Reshaping a nanobody against a bacterial plasmid stabilization system protein

The starting design is a 126-residue nanobody that rests all three of its binding loops on the strands and neighboring loops of a bacterial plasmid stabilization system protein. Every structure and binding effect described here is inferred by computation, not measured.

Target sequence: MKWRIGYSKEADKFIQKHNIRIEVREEMKKFLIKMKGENVNIDLRKLSGEWKGYYRLRKGKLRIIFEVSKSERFLFVEKIDFRGDVYK

Starting nanobody, numbered sequentially along its chain: EVQLVESGGGLVQPGGSLRLSCAASGRPIRRLTVAWFRQAPGQEREFVAGINRVDDSTLYADSVRGRFTNSRDNSKNTLYLQMNSLRAEDTAVYYCAAVTKLLGIDLSDPSSYAYWGQGTLVTVSS

Structure prediction before any mutation:
């Protein structure tokens, strides 16, 4: 069964505004490769506190906050921003 | 795990307003699809309003559309139901419900939800 990627309204607006759909999709694919146990270079961190259950992936100035449901084979991108912004 | 506690119920005159709160714990409310249901004596549980966490869409029962507003405050981990223009037929115990899965959720179906509060009584009486 193939994995699906979904986007929150906020994330989708950010993607449209900055025309970065391809870039975001490529980073999500790298996460899936890493989840398979293959060696891939991604800047990935599990979040805590208010964001418990989410991951943060960085690429250049781009930050992607997302959630993984393995049982549903679904990646849900909650928020995207550029480095230097304070998490909200 | 996930716990839900409703509050804000009470006695109100027809045409009045009331705001219900549902405090969530054990999981951030942004990671929950949430809904309000209500049940009058002798009746089945009726869908009132729901928010799908994935697409942030809100669905209202026809009987409450335009009068009730469902919203979330992620910083307080709380779901709200603002009820305006209340009517006698709105009298019921109101329940908050939640589910953790992301896909395939029928918002209006009580069986979609794994977690329920104890309920808060709303009485609309002249």
């Amino acid at each position: 069964m193939k994995w699906r990627i979904g986007y929150s309204k906020e994330a989708d607006k950010f993607i449209q505004k900055h025309n970065i759909r391809i870039e975001v999709r490529e980073e999500m694919k790298k996460f899936l490769i890493k989840m398979k146990g293959e060696n891939v270079n991604i800047d990935l961190r599990k979040l805590s506190g208010e964001w418990k259950g989410y991951y943060r992936l960085r690429k250049g100035k781009l930050r992607i906050i997302f959630e993984v449901s393995k049982s549903e084979r679904f990646l849900f991108v909650e928020k995207i921003d550029f480095r230097g912004d304070v998490y909200k | 795990e996930v716990q839900l506690v409703e509050s804000g119920g009470g006695l109100v005159q027809p045409g009045g307003s009331l705001r219900l709160s549902c405090a969530a714990s054990g999981r951030p409310i942004r990671r929950l699809t949430v809904a309000w249901f209500r049940q009058a004596p002798g009746q089945e549980r009726e869908f009132v309003a729901g928010i799908n966490r994935v697409d942030d869409s809100t669905l209202y029962a026809d009987s409450v559309r335009g009068r009730f507003t469902n919203s979330r405050d992620n910083s307080k981990n709380t779901l709200y139901l603002q009820m305006n223009s209340l009517r006698a037929e709105d009298t019921a115990v109101y329940y908050c419900a939640a589910v953790t899965k992301l896909l395939g959720i029928d918002l209006s179906d009580p069986s979609s939800y794994a977690y329920w509060g104890q309920g808060t009584l709303v009485t609309v009486s002249s």

The site mixes glutamates with aromatic rings. In the binder's first loop, CDR1, R27 and R31 form salt bridges with target E67, and R31 also lies against target G53 and Y54. Binder R30 pairs with target E50 while resting on W51 and Y54. In CDR2, R53 reaches target Y54, E67, F76 and E78, and V54 also leans on F76. In CDR3, L102 and L103 cover target F74 and make backbone hydrogen bonds to E72. Each candidate is built from and compared with the template, the best design so far.

The first candidate combines the replacements R31K, D56F and L103Y, and it ranks far worse. It shortens a side chain paired with target E67, puts a ring near target K9 and enlarges a leucine lying on target F74. The model finds no reliable placement for this nanobody, so the loss cannot be traced to any one change.

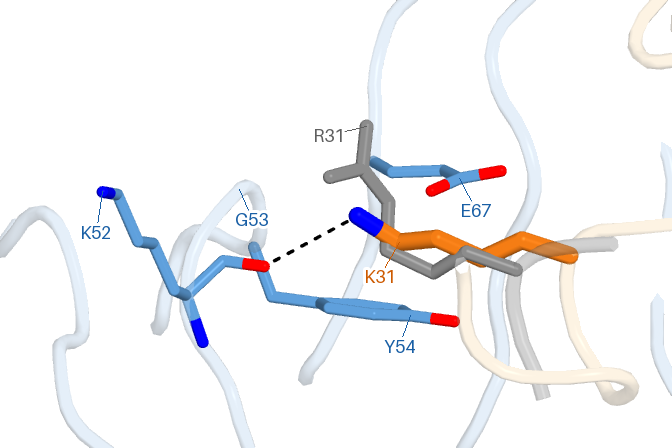
Binder R31K beside target K52, G53, Y54 and E67, with the old side chain gray, the new one orange and the target residues blue, as in all close-ups. Each close-up shows one of several predicted models, with close polar atoms joined by dashes; some don't hold up in repeat predictions, and the text doesn't count them.

R53I is predicted to impair binding severely. The arginine forms salt bridges with target E67 and E78, hydrogen bonds to Y54 and lies against F76. With isoleucine, no dependable complex emerges. A short hydrocarbon side chain can supply none of the polar contacts, and probably leaves the glutamates poorly compensated.

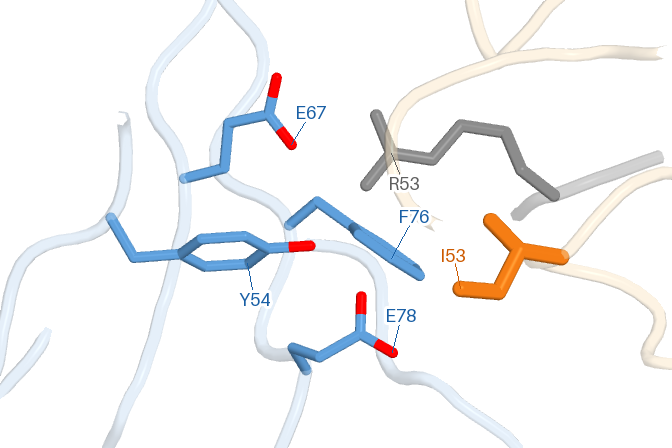
Binder R53I, overlaid on the template's pose, with target Y54, E67, F76 and E78.

With K101Y, the nanobody is a much poorer predicted binder. The lysine only grazes target E72, and the tyrosine variant cannot be placed with confidence, so direct contacts explain little. Losing a positive charge near an acidic surface may contribute.

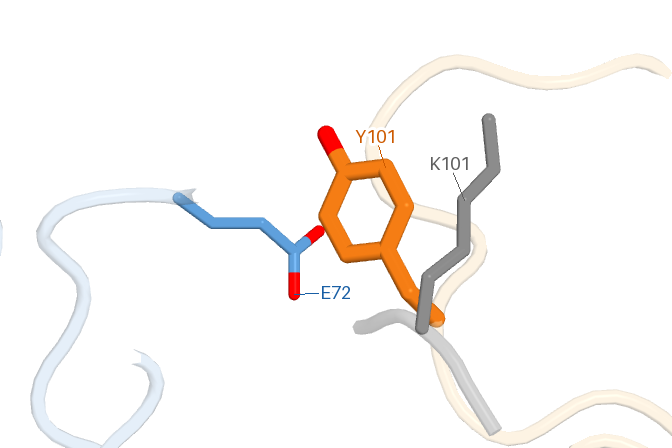
Binder K101Y, overlaid on the template's pose, near target E72.

V54F ranks worse. Valine touches target F76, whereas phenylalanine reaches both F74 and F76. However, binder R53 loses its hydrogen bond to target Y54 and its contact with F76, and binder R27 loses its salt bridge to target E67. The larger ring seems to gain its packing at the expense of the surrounding interface.

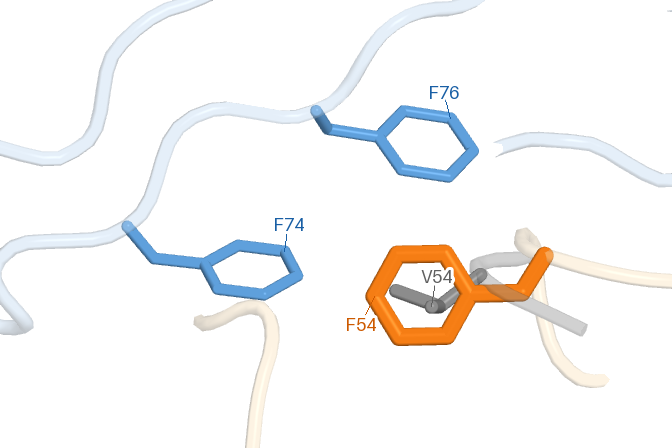
Binder V54F with target F74 and F76.

L103Y, now on its own, makes the nanobody far less likely to bind, by the model. Leucine lies against target E72 and F74. Tyrosine keeps the F74 contact and the backbone hydrogen bond to E72, and it both touches and hydrogen bonds to target R4. Across the interface, though, binder R30 loses its salt bridge to target E50, binder R31 leaves target G53, and binder R53 loses its hydrogen bond to target Y54. Accommodating the ring may shift the whole nanobody, which is why a new hydrogen bond must be weighed against distant losses.

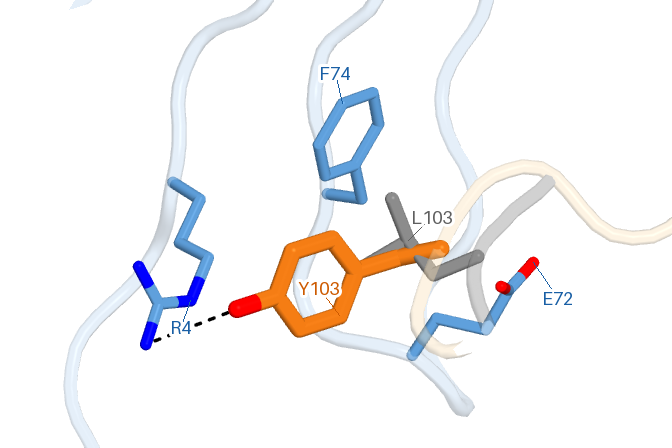
Binder L103Y with target R4, E72 and F74.

Together, R30S, V54G and L102Y are predicted to impair binding greatly. Serine lacks the charge and reach that served target E50, W51 and Y54, glycine removes the side chain on target F76, and tyrosine adds bulk at target F74. Any of these could matter, and there is no trustworthy structure to tell them apart.

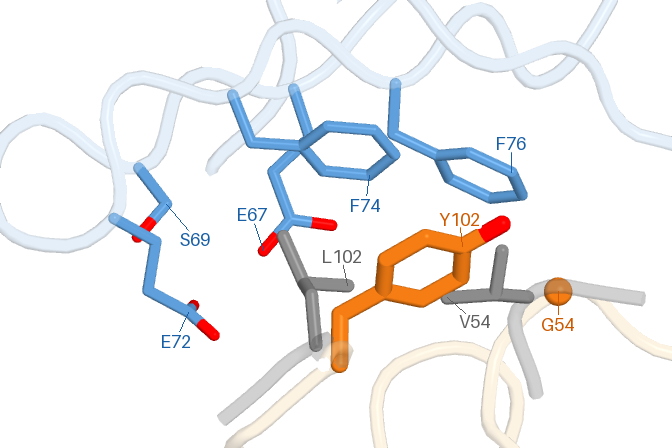
Binder L102Y and V54G, overlaid on the template's pose, with target E67, S69, E72, F74 and F76.

A related candidate carries R30S, K101F and L102Y, and ranks far worse. Its placement is again uncertain, although binder V54 is intact. Keeping that valine is therefore not enough in this combination, which removes positive charges near target E50 and E72 and puts two rings into CDR3.

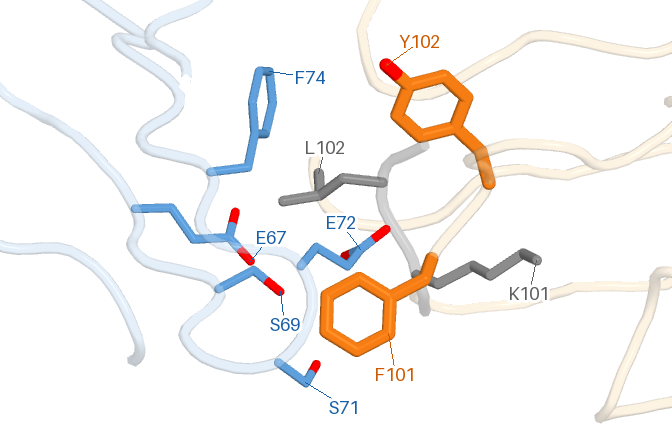
Binder L102Y and K101F, overlaid on the template's pose, with target E67, S69, S71, E72 and F74.

L103F gives a much poorer predicted binder, with no convincing bound arrangement. Phenylalanine lacks the hydroxyl of the tyrosine tried earlier, so that group is unlikely to be the whole problem. The surface at target E72 and F74 appears to suit a branched leucine better than a broad, flat ring. The starting design remains the template.

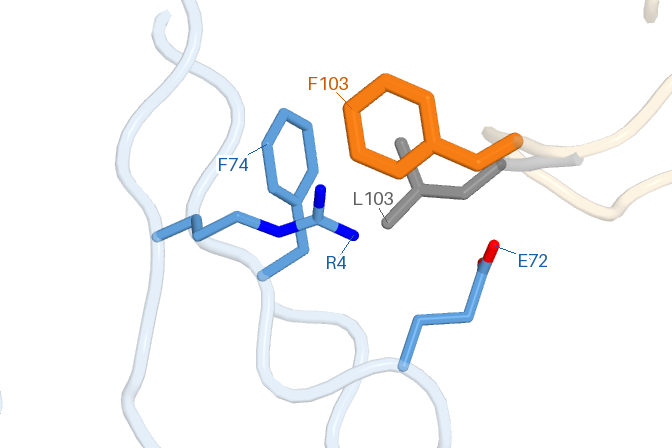
Binder L103F with target R4, E72 and F74.

The combination of P28K, D55G and K101R is predicted to improve binding. Proline only brushes target E50 and K52, while the new lysine rests against E50. Glycine, like the aspartate before it, makes marginal contact with target K9, and it also skims Y7 and F76. Arginine stays at the fringe of target E72, as lysine did. Adding a positive charge and removing a negative one plausibly suits this acidic site, although no single replacement can be credited. All three enter the template.

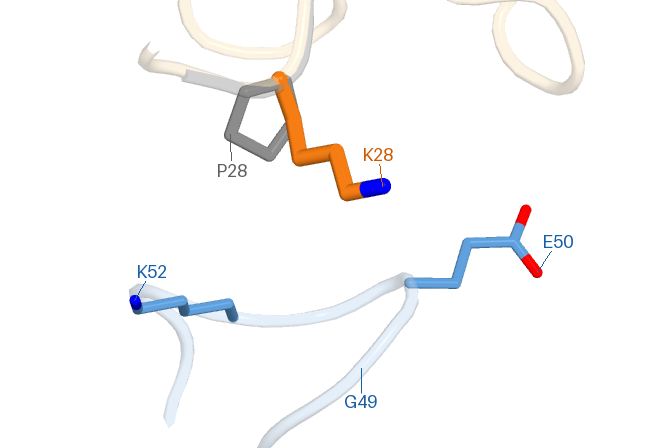
Binder P28K with target G49, E50 and K52.

On this template, R53K ranks far worse. Lysine keeps the charge that pairs with target E67 and E78, but it is shorter than arginine and offers fewer hydrogen bond donors. The model cannot settle on a complex, so whether those differences are responsible is unclear.

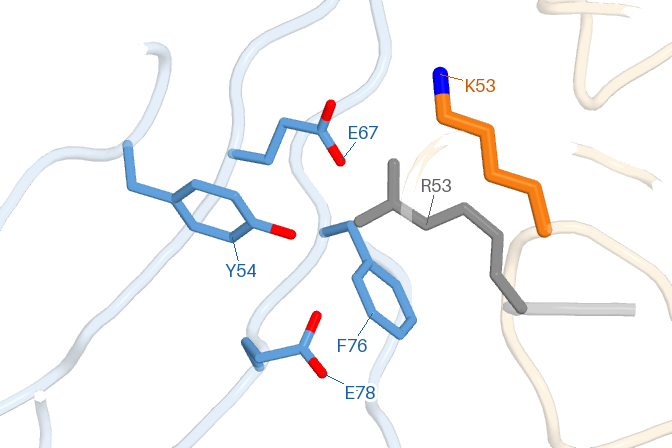
Binder R53K with target Y54, E67, F76 and E78.

G55S makes the nanobody more likely to bind, by the model, and is carried forward. Glycine skims target Y7, K9 and F76, and serine only brushes K9, so contacts do not explain the gain. Serine allows less backbone freedom than glycine and may steady CDR2.

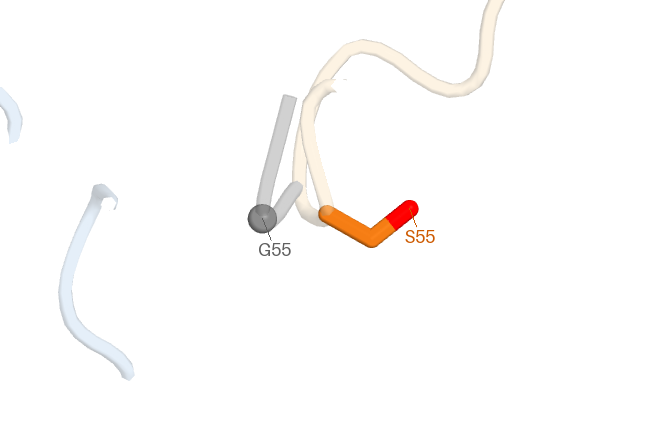
Binder G55S, with no target residue near enough to be drawn.

A large impairment of binding is predicted for R53Y, and the complex is poorly defined. Tyrosine could in principle lie against target F76 or hydrogen bond to Y54, but it cannot reproduce the arginine's salt bridges to E67 and E78.

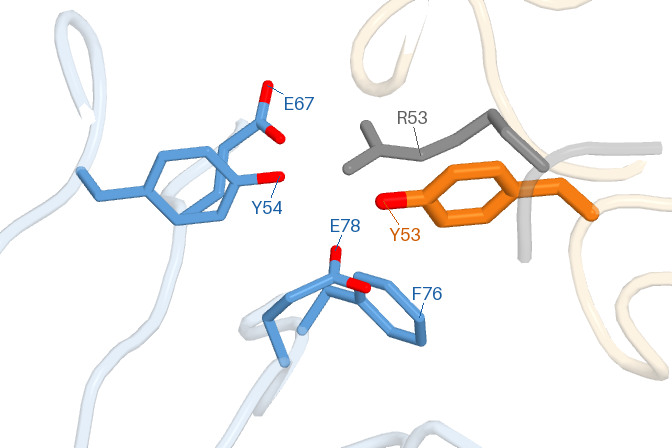
Binder R53Y, overlaid on the template's pose, with target Y54, E67, F76 and E78.

R53K is tried again, now with serine at binder position 55, and it ranks better. Lysine preserves the salt bridges to target E67 and E78, the hydrogen bond to Y54 and the packing against F76. The candidate becomes the template even though target E67 loses its salt bridge with binder R27 and its packing against binder R31, whose salt bridge survives. These contacts do not account for the improvement. The two R53K candidates differ only at position 55, so perhaps serine holds the loop where the shorter lysine can work. A replacement judged in one sequence can fare very differently in another.

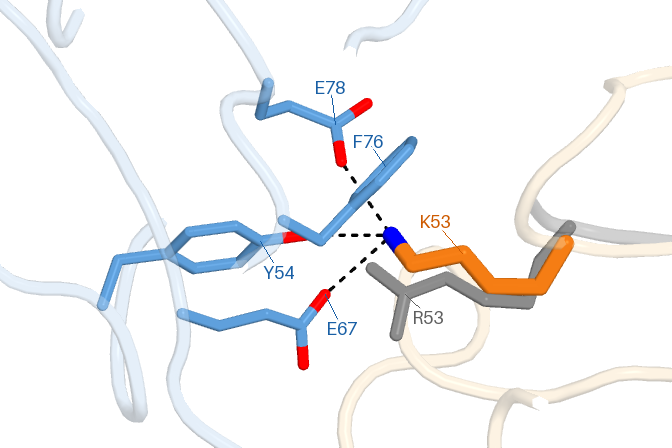
Binder R53K in the S55 background, with target Y54, E67, F76 and E78.

The candidate with R30W, R31N and V54L is a much poorer predicted binder. Tryptophan lies against target E50, W51 and Y54 but forms no salt bridge. Asparagine gives up the bridge to target E67 and barely reaches the surface. Leucine touches target F74 and F76, as valine does in this template, while binder K53 loses contact with F76. The missing CDR1 charges are a likely cause, though their effect is not isolated.

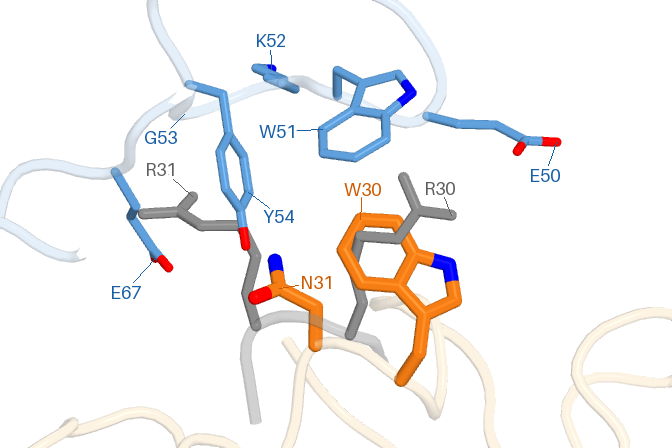
Binder R30W and R31N with target E50, W51, K52, G53, Y54 and E67.

K53L ranks far worse and yields no reliable placement. Leucine offers hydrocarbon for target F76 but no charge for E67 or E78 and no side-chain hydrogen bond for Y54. As with isoleucine and tyrosine, the result suggests that this position needs a positive charge.

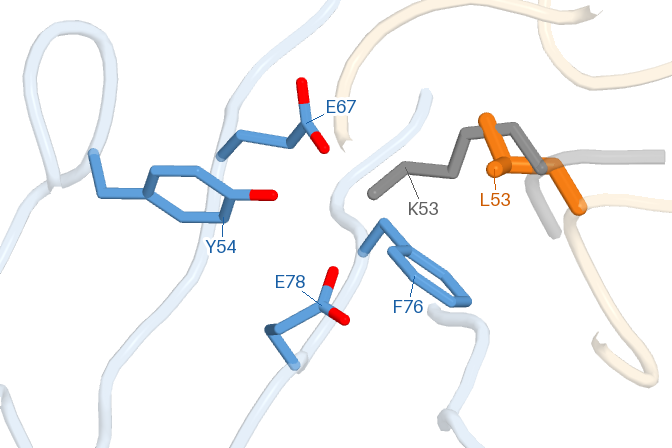
Binder K53L, overlaid on the template's pose, with target Y54, E67, F76 and E78.

By the model, L102R leaves the nanobody far less likely to bind. The template's leucine fits against target E67 and F74, with a backbone hydrogen bond to E72. The arginine variant has no well-defined complex despite the nearby glutamates, so compact nonpolar packing may matter more here than added charge.

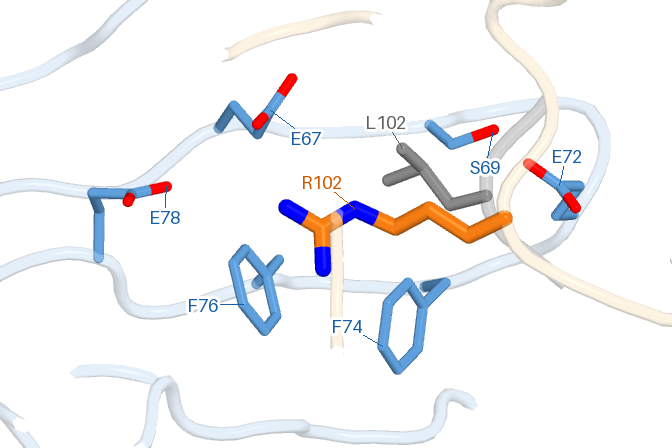
Binder L102R, overlaid on the template's pose, with target E67, S69, E72, F74, F76 and E78.

The best design overall carries P28K, R53K, D55S and K101R. It ranks far better than the starting nanobody, and its interface is predicted with confidence.

Final sequence: EVQLVESGGGLVQPGGSLRLSCAASGRKIRRLTVAWFRQAPGQEREFVAGINKVSDSTLYADSVRGRFTNSRDNSKNTLYLQMNSLRAEDTAVYYCAAVTRLLGIDLSDPSSYAYWGQGTLVTVSS

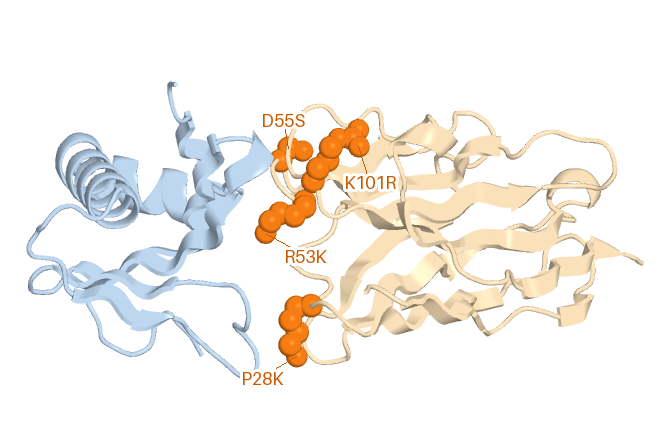
The final complex, with the target pale blue, the binder pale orange and the side chains that differ from the start shown as orange spheres.

Against this target, the predictions favor long, positively charged side chains that pair with glutamates while lying along aromatic rings. Binder R30 and R31 do this at target E50, W51, Y54 and E67. Binder position 53 does it at target E67, E78 and F76, with lysine preferred to arginine when position 55 is serine but not when it is glycine. At the rim, binder K28 and R101 and the removal of D55 are favored as a group.

Over target F74 and F76, the predictions favor modest aliphatic side chains: binder V54, L102 and L103, with the leucines keeping their backbone hydrogen bonds to target E72. They argue against aromatic rings at binder positions 54, 101 and 103, an uncharged residue at 53, arginine at 102, and local gains in packing that pull the other loops from their partners.